Scientist: Let's go through a minibinder against the EexN family lipoprotein from Candidatus Enterovibrio escacola.
The target sequence, which may be one domain of the protein: MFQYLRLLLLAIVLVGCGEATYDVDYYASHDTERLEKLDWCKKSMDRKLLTNCLNALDADTDIKIKKMFGDGFPRT
The 75-residue starting binder: RRESEEFLRKVLEKLMRYAKDNPEISMFIKDLIESGESLSQAISALQSYPSNKSGSDILSKMVDFLEENAEFLNV

Computed backbone of the complex, before any changes:
């Protein structure tokens, strides 16, 4: 019954294909995952161009800018 | 030419957007983006901004931010 094996292999591939793509909002709300991803991303220039790395950096940059400048700039 | 310039550009665009209520600062940052300078050149330009002008303290914070995040902004 190789049809069941094929279906099982397809399910394993979908689950085991690794990391799903996460958007900026996800990383903004998940501090631990964001920080771990950024640490991984900075280890190689090739990684820095990956979608998850760009989105994690985008979210982290927004958070840090808001902390540093949120009270200083847009309060008028 | 380095691919890390894309990270620097993204960060400078965010700083420009945060400075939108101060057109002198936002134009200054826009010029940095358009010049395509490296991280060290961008920091030097921000530090050259006149310290007696309105917004110089904000640029000092931007320099601090860039230096704290240099591992992502440099290759």
């Amino acid at each position: 019954m190789f049809q069941y094996l094929r279906l099982l292999l397809l399910a394993i591939v979908l689950v085991g294909c690794g990391e799903a793509t996460y958007d900026v909002d996800y990383y903004a709300s998940h501090d631990t995952e964001r920080l771990e991803k950024l640490d991984w991303c900075k280890k190689s220039m090739d990684r820095k161009l990956l979608t998850n790395c760009l989105n994690a950096l985008d979210a982290d940059t927004d958070i840090k800018i808001k902390k540093m400048f949120g009270d200083g700039f847009p309060r008028t | 030419r380095r691919e890390s310039e894309e990270f620097l550009r993204k960060v400078l665009e965010k700083l420009m957007r945060y400075a939108k209520d101060n057109p002198e600062i936002s134009m200054f940052i826009k010029d940095l983006i358009e010049s395509g300078e490296s991280l060290s050149q961008a920091i030097s330009a921000l530090q050259s901004y006149p310290s007696n002008k309105s917004g110089s303290d904000i640029l000092s914070k931007m320099v601090d931010f860039l230096e704290e995040n240099a591992e992502f902004l440099n290759v």
What does the site look like?

Colleague: It is mostly helical, with a greasy strip: the target's L54, L57, I65, M68 and F69, then F73 in the loop near its end. Charges border it, with D58 and D62 acidic and K42, K48, K64 and K66 basic. The binder lays its first and last helices along this surface. Everything here, complexes and binding effects alike, comes from a structure prediction model scoring its own interfaces; nothing is measured.

Scientist: First mutant: F65I. F65 sits in the binder's last helix, against the target's T61, K64, I65 and M68. Does a smaller side chain cost anything?

Colleague: No, the swap is predicted to be helpful, and it joins the reference. The new isoleucine keeps the target's I65 and M68 but leaves T61 and K64. Nearby, E68 now forms a salt bridge with K64, and N69 hydrogen-bonds to T61. Probably a compact nonpolar side chain is enough here, and this swap was tested alone.

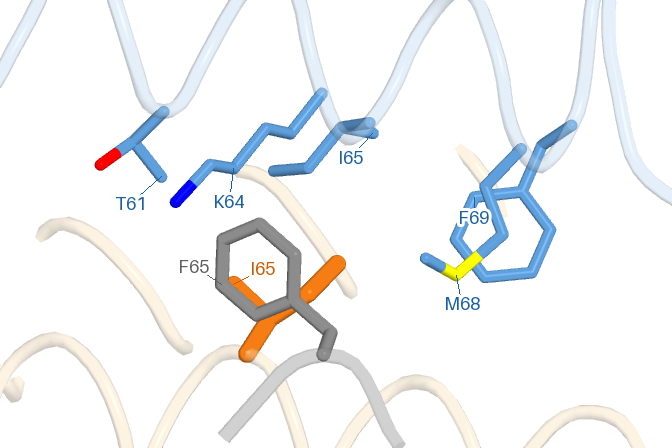
F65I with target residues T61, K64, I65, M68 and F69; the old side chain is gray, the new one orange and the target's residues blue. In every panel, a dashed line is a polar contact in that particular model; the text follows the consensus of the predictions, so the two can differ.

Scientist: Next, L39F + S54I. L39, in the third helix, touches nothing on the target, while S54, at the start of the last helix, meets T76. What happens?

Colleague: This mutant outperforms the reference in silico, so both swaps are kept. The contacts don't explain it: neither new side chain holds on to the target. Binder residues L15 and Y18 now reach F69, while I58 and M62 let go of it. Neither swap can be credited separately.

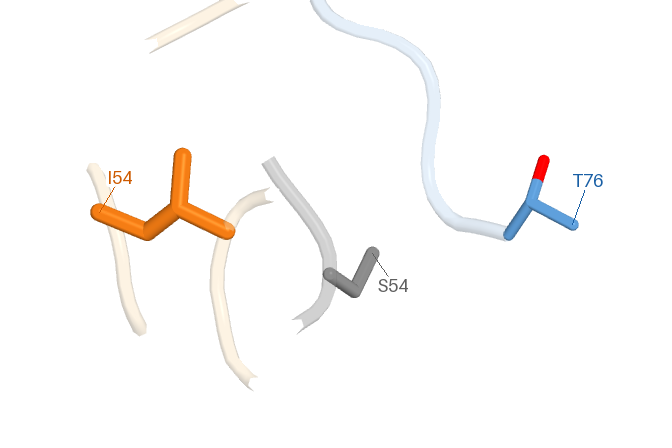
S54I beside target residue T76.

Scientist: Then K14A + I29W. K14, in the first helix, makes salt bridges with D58 and D62 and also lies against T61 and the target's I65. I29, in the second helix, only grazes F73. Can the binder spare that lysine?

Colleague: Predicted binding is much weaker, and the reference stands. The model can't settle on a placement, so there are no new contacts to read. Removing a positive charge from between two acids is a plausible cause, but the tryptophan came with it.

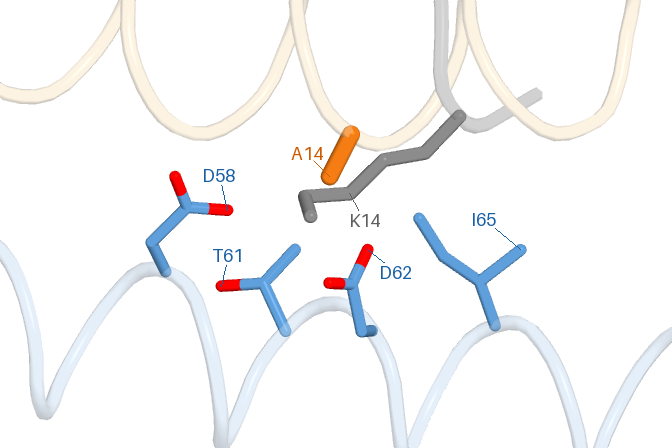
K14A with target residues D58, T61, D62 and I65.

Scientist: What about E3D + F7G + E68D? E3 lightly meets L49, F7 rests on the target's L54, L57 and D58, and E68 pairs with K64.

Colleague: The modelled interface deteriorates, so none of the three is kept. D3 sits against L49 and D68 keeps the salt bridge, but G7 touches nothing. Glycine has no side chain to offer the leucines, which may be the problem, though three swaps arrived together.

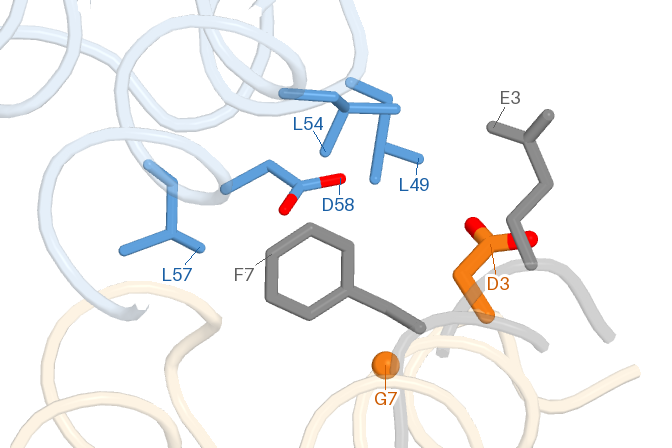
E3D and F7G with target residues L49, L54, L57 and D58.

Scientist: K10R + N69Y + F72Q, then. K10 is only near D58, and N69 hydrogen-bonds to T61. F72 covers L38, C41, K42 and L57, and its backbone hydrogen-bonds to K48. Would more polar reach help?

Colleague: It underperforms in silico, and the reference is unchanged. That is despite R10 gaining a salt bridge with D58, and Y69 touching L57 and hydrogen-bonding to D60 and T61. Q72 keeps only the backbone hydrogen bond. Trading a greasy ring for a polar side chain may outweigh the gains, but the mutant can't isolate that.

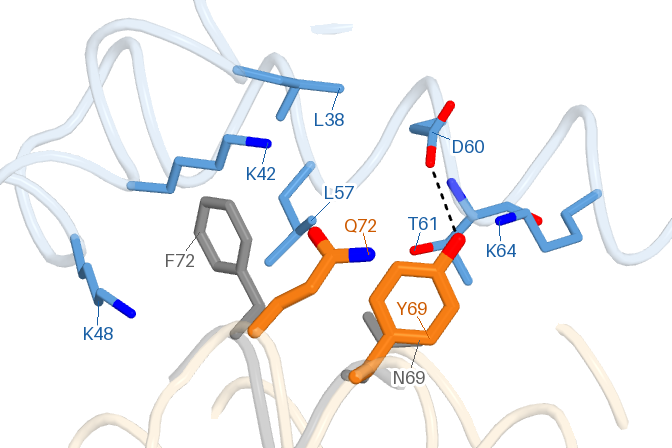
N69Y and F72Q with target residues L38, K42, K48, L57, D60, T61 and K64.

Scientist: Now L15K + E68L. L15, in the first helix, lies on the target's I65 and F69, and E68 still pairs with K64.

Colleague: That is predicted to be very harmful, so both are dropped. Again the model finds no placement it trusts, and the new contacts are unknown. One swap puts a charge in a greasy spot and the other removes K64's acidic partner. Either could hurt; the pair doesn't say which.

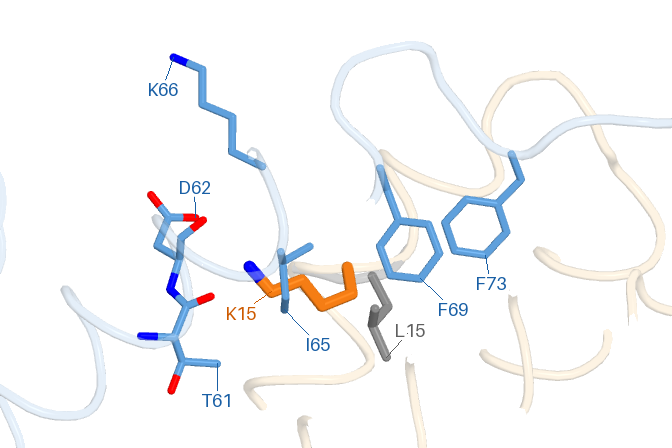
L15K, laid onto the earlier design's pose, with target residues T61, D62, I65, K66, F69 and F73.

Scientist: Y18W + E68Y + F72E changes three contact residues. Y18 spans the target's I65, K66, F69, G70 and F73, with a backbone-to-backbone hydrogen bond to F73. E68 and F72 have the roles already described. Too much at once?

Colleague: Predicted to be harmless, in fact: binding comes out about level, and the reference is kept as it was. W18 still covers the target's I65 and F73 but leaves K66 and F69. Y68 touches L57 and K64 and hydrogen-bonds to D60, while E72 keeps L57 and gains a salt bridge with K42. Losses and gains may simply offset each other.

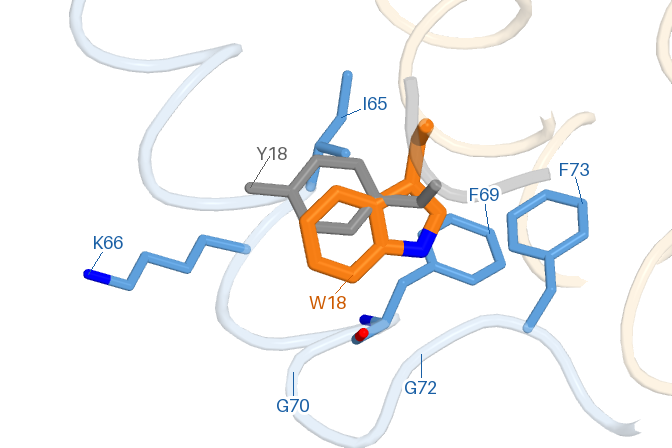
Y18W with target residues I65, K66, F69, G70, G72 and F73.

Scientist: Back to the tyrosine with Y18R + F72I. Both old residues have the same contacts as before. Could arginine cover the same ground?

Colleague: Only partly. Predicted binding is weaker, and neither swap is kept. R18 stays by the target's I65, K66 and F73 and hydrogen-bonds to the backbone of G70, but loses F69. I72 holds K42 and L57, giving up L38 and C41. Replacing an aromatic ring with a charged chain on a largely greasy surface is a likely factor, though F72I may contribute.

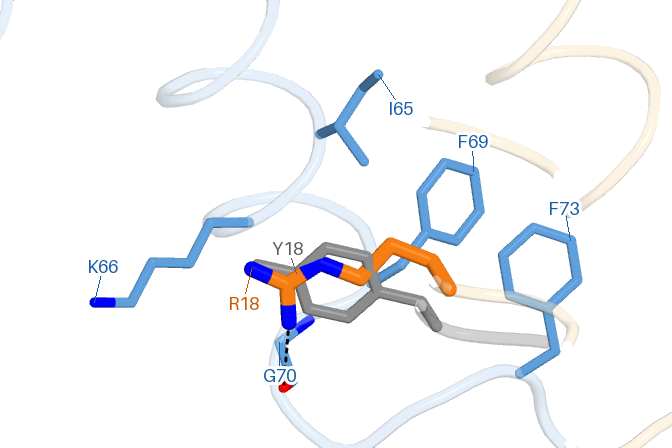
Y18R with target residues I65, K66, F69, G70 and F73.

Scientist: K10E + L15Q: K10 hovers near D58, and L15 covers the target's I65 and F69.

Colleague: The modelled interface deteriorates, and the reference holds. Q15 touches the same two residues as the leucine did, so contact alone doesn't settle the matter. E10 brings a negative charge close to D58, where repulsion is expected. The blame can't be divided between them.

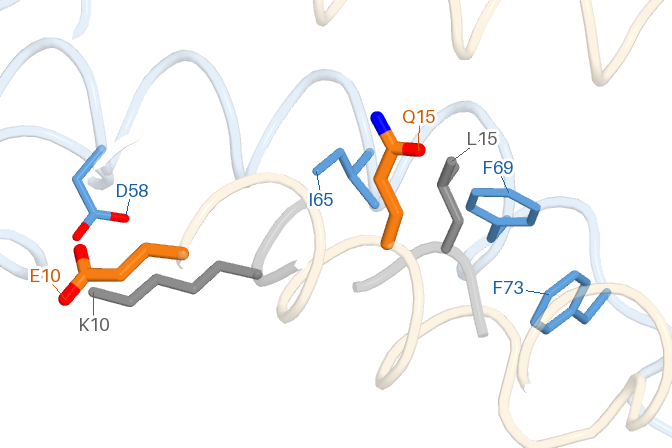
K10E and L15Q with target residues D58, I65, F69 and F73.

Scientist: K14A returns, now with I25L. K14 has its two salt bridges, and I25, in the second helix, rests on F73. Does the gentler partner change the verdict?

Colleague: It is still predicted to be harmful, though the model does place this one. The reference is unchanged. A14 just brushes the target's I65, and L25 loses F73. K10 picks up a salt bridge with D58, which evidently doesn't make up the difference. The lost charge at 14 again fits, without being isolated.

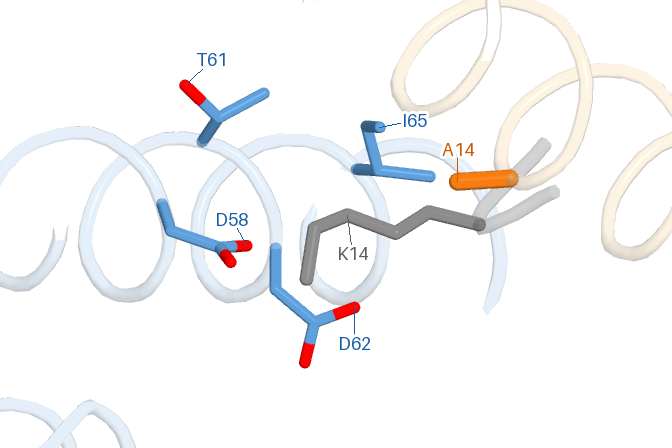
K14A with target residues D58, T61, D62 and I65.

Scientist: F7K + I25Q puts a lysine near D58, where F7 now touches the target's L54, L57 and D58. I25 again starts out on F73.

Colleague: The new bonds do form: K7 makes a salt bridge with D58 while still touching L57, and Q25 stays on F73 and hydrogen-bonds to the backbone of P74. Even so, the mutant underperforms in silico and isn't adopted. Perhaps polar side chains are a poor exchange for nonpolar ones at these two places.

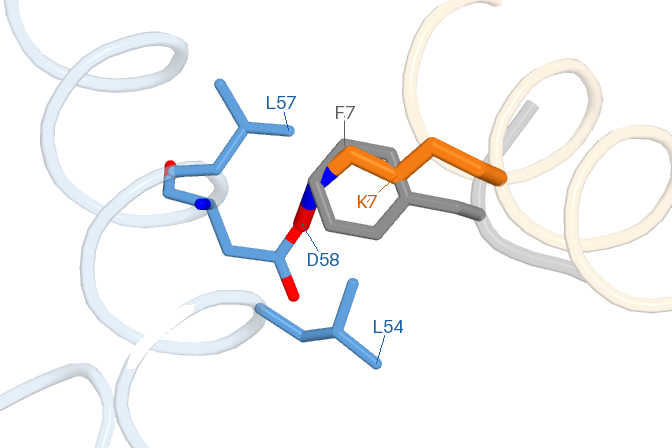
F7K with target residues L54, L57 and D58.

Scientist: A single swap, M62N. M62 is in the last helix, against F73.

Colleague: Predicted binding is weaker, and methionine stays. N62 loses F73 and merely skims F69. With nothing else changed, the effect belongs to this position, and the likely reason is a shorter, polar side chain facing aromatic rings.

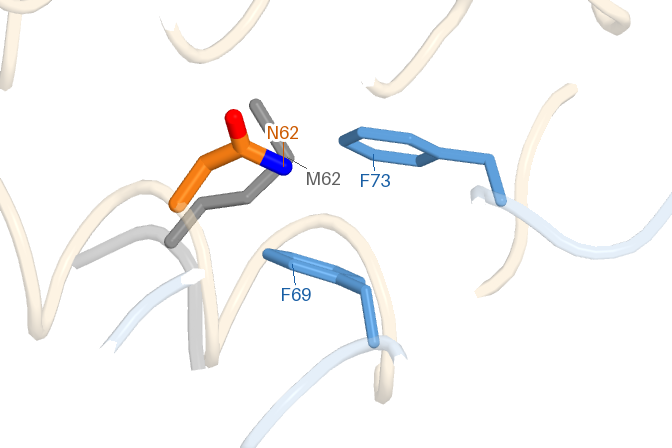
M62N with target residues F69 and F73.

Scientist: E3R + F7V + F28V. E3 is lightly against L49, F7 is on its two leucines and D58, and F28, in the second helix, touches nothing on the target. Isn't valine too small at 7?

Colleague: Apparently not, at least in this company: the mutant outperforms the reference, and all three swaps carry forward. R3 settles on L49, V7 only lightly meets the target's L54 and L57, and V28 remains out of contact. N22 now hydrogen-bonds to the backbone of P74. The contacts don't clearly explain the gain, and none of the three can claim it.

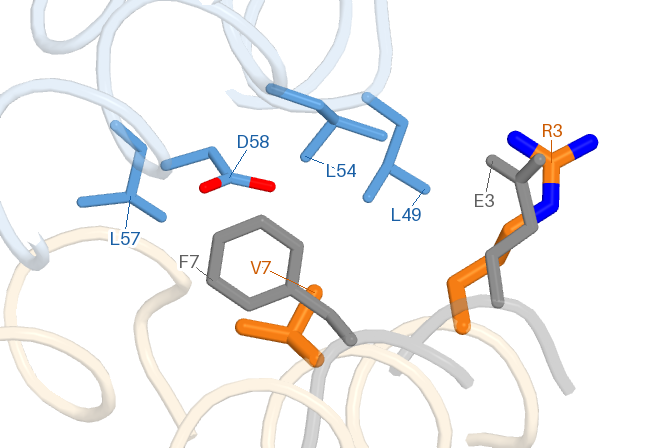
E3R and F7V with target residues L49, L54, L57 and D58.

Scientist: On that background, G55A + E71A. G55, early in the last helix, has no target contact, and E71, near its end, is just within reach of K48.

Colleague: The modelled interface improves again, and both alanines enter the reference. A55 now touches T76, and A71 remains at the edge of K48. N22 and E24 also hydrogen-bond to T76. A small nonpolar group at 55 may help hold the target's tail, but the two swaps weren't separated.

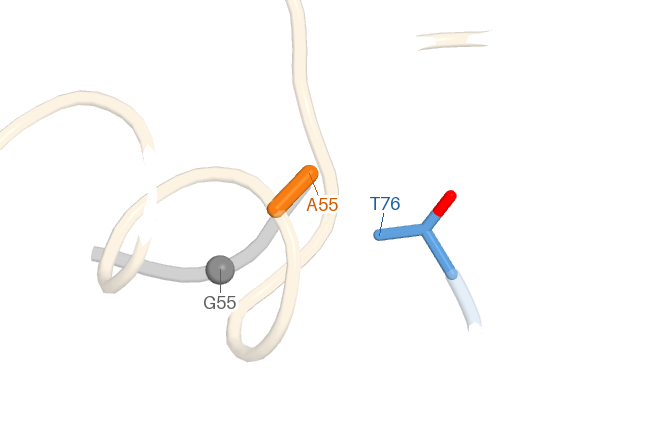
G55A beside target residue T76.

Scientist: Then V7Y + L59V. V7 makes only light contact with the target's L54 and L57, and L59 has none. Surely a tyrosine would fill that space?

Colleague: It does, and predicted binding is nonetheless much weaker, so the reference stays. Y7 covers L54, L57 and D58 and hydrogen-bonds to T61 and to the backbone of L57 and D58. Meanwhile V11 loses T61, Y18 loses K66 and N22 loses T76. The added contacts don't explain the result. The larger side chain may disturb its neighbours, or L59V may matter inside the binder.

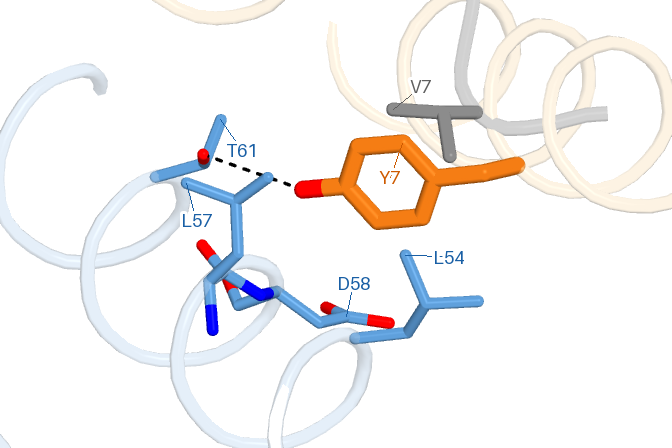
V7Y with target residues L54, L57, D58 and T61.

Scientist: Y18L, alone this time. The tyrosine still spans the target's I65, K66, F69, G70 and F73.

Colleague: The swap is predicted to be harmful, and tyrosine remains. L18 keeps the target's I65 and F73 and meets G72, but K66, F69 and G70 are lost. N22 and E24 also lose their hydrogen bonds to T76. Leucine is nonpolar but smaller and not aromatic, which probably explains the shortfall.

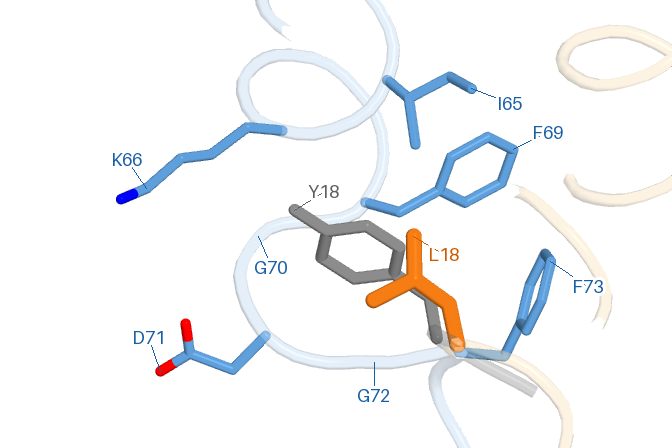
Y18L with target residues I65, K66, F69, G70, D71, G72 and F73.

Scientist: And K10G + N22R? K10 is near D58, while N22, in the loop after the first helix, hydrogen-bonds to T76 and the backbone of P74.

Colleague: It underperforms in silico, and neither swap is kept. G10 touches nothing. R22 hydrogen-bonds to the backbone of F73 and P74 but lies against R75, a like charge. E24 and I54 also lose T76. That crowding of positive charge may hurt, though K10G is tangled up in the result.

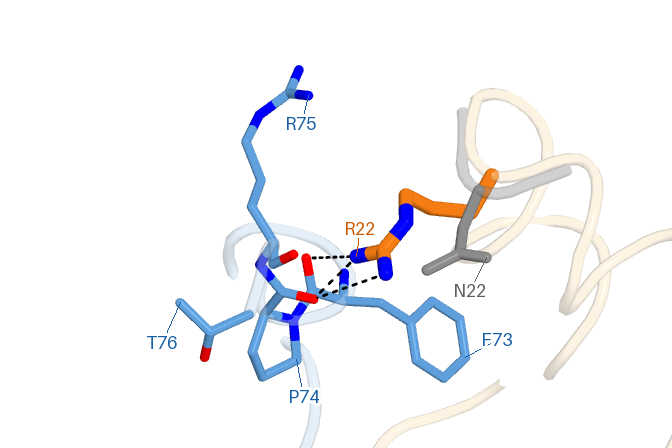
N22R with target residues F73, P74, R75 and T76.

Scientist: So where does the design end up?

Colleague: The best design is the reference from G55A + E71A. It carries F65I, L39F, S54I, E3R, F7V, F28V, G55A and E71A, and is predicted to bind far better than the start.
Its sequence: RRRSEEVLRKVLEKLMRYAKDNPEISMVIKDLIESGESFSQAISALQSYPSNKIASDILSKMVDILEENAAFLNV

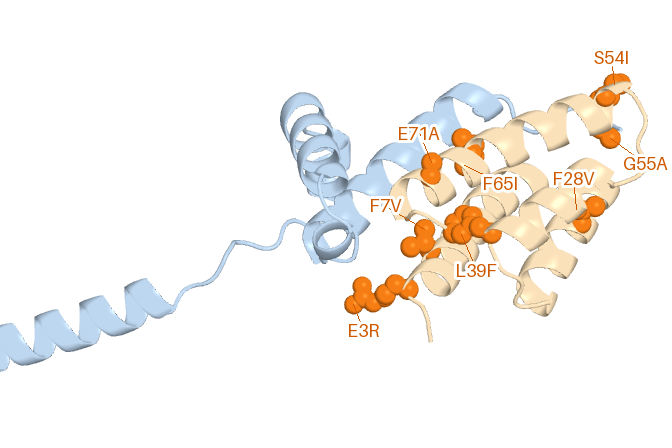
The whole final complex, target pale blue and binder pale orange, with side chains that differ from the start as orange spheres.

Scientist: What does this target want from a binder, then?

Colleague: The predictions favor a greasy core with charges matched around it. The clearest evidence comes from swaps made alone. Position 18 favors a large aromatic: tyrosine beats leucine, arginine did poorly in company, and tryptophan was tolerated in a neutral trio. Position 62 favors methionine over asparagine, facing F69 and F73. Position 65 favors isoleucine over phenylalanine.

The rest is less certain, because the swaps were combined. Position 15 seems to need a nonpolar side chain, since lysine and glutamine both appear in harmful pairs. Position 14 seems to need its positive charge between D58 and D62, as alanine was harmful in both pairings. Phenylalanine at 72 looks worth keeping over K42 and L57, although glutamate there was part of the neutral trio. At 68, an acid can pair with K64, but tyrosine was also tolerated in that trio.

At 7, valine came with a gain, while glycine, lysine and tyrosine came with losses, so more contact isn't automatically better. Near the target's tail, N22, E24, I54 and A55 gather around T76, and extra positive charge beside R75 is best avoided. So are acids near D58 and polar replacements in the greasy strip. Whether any of these designs really binds remains unknown.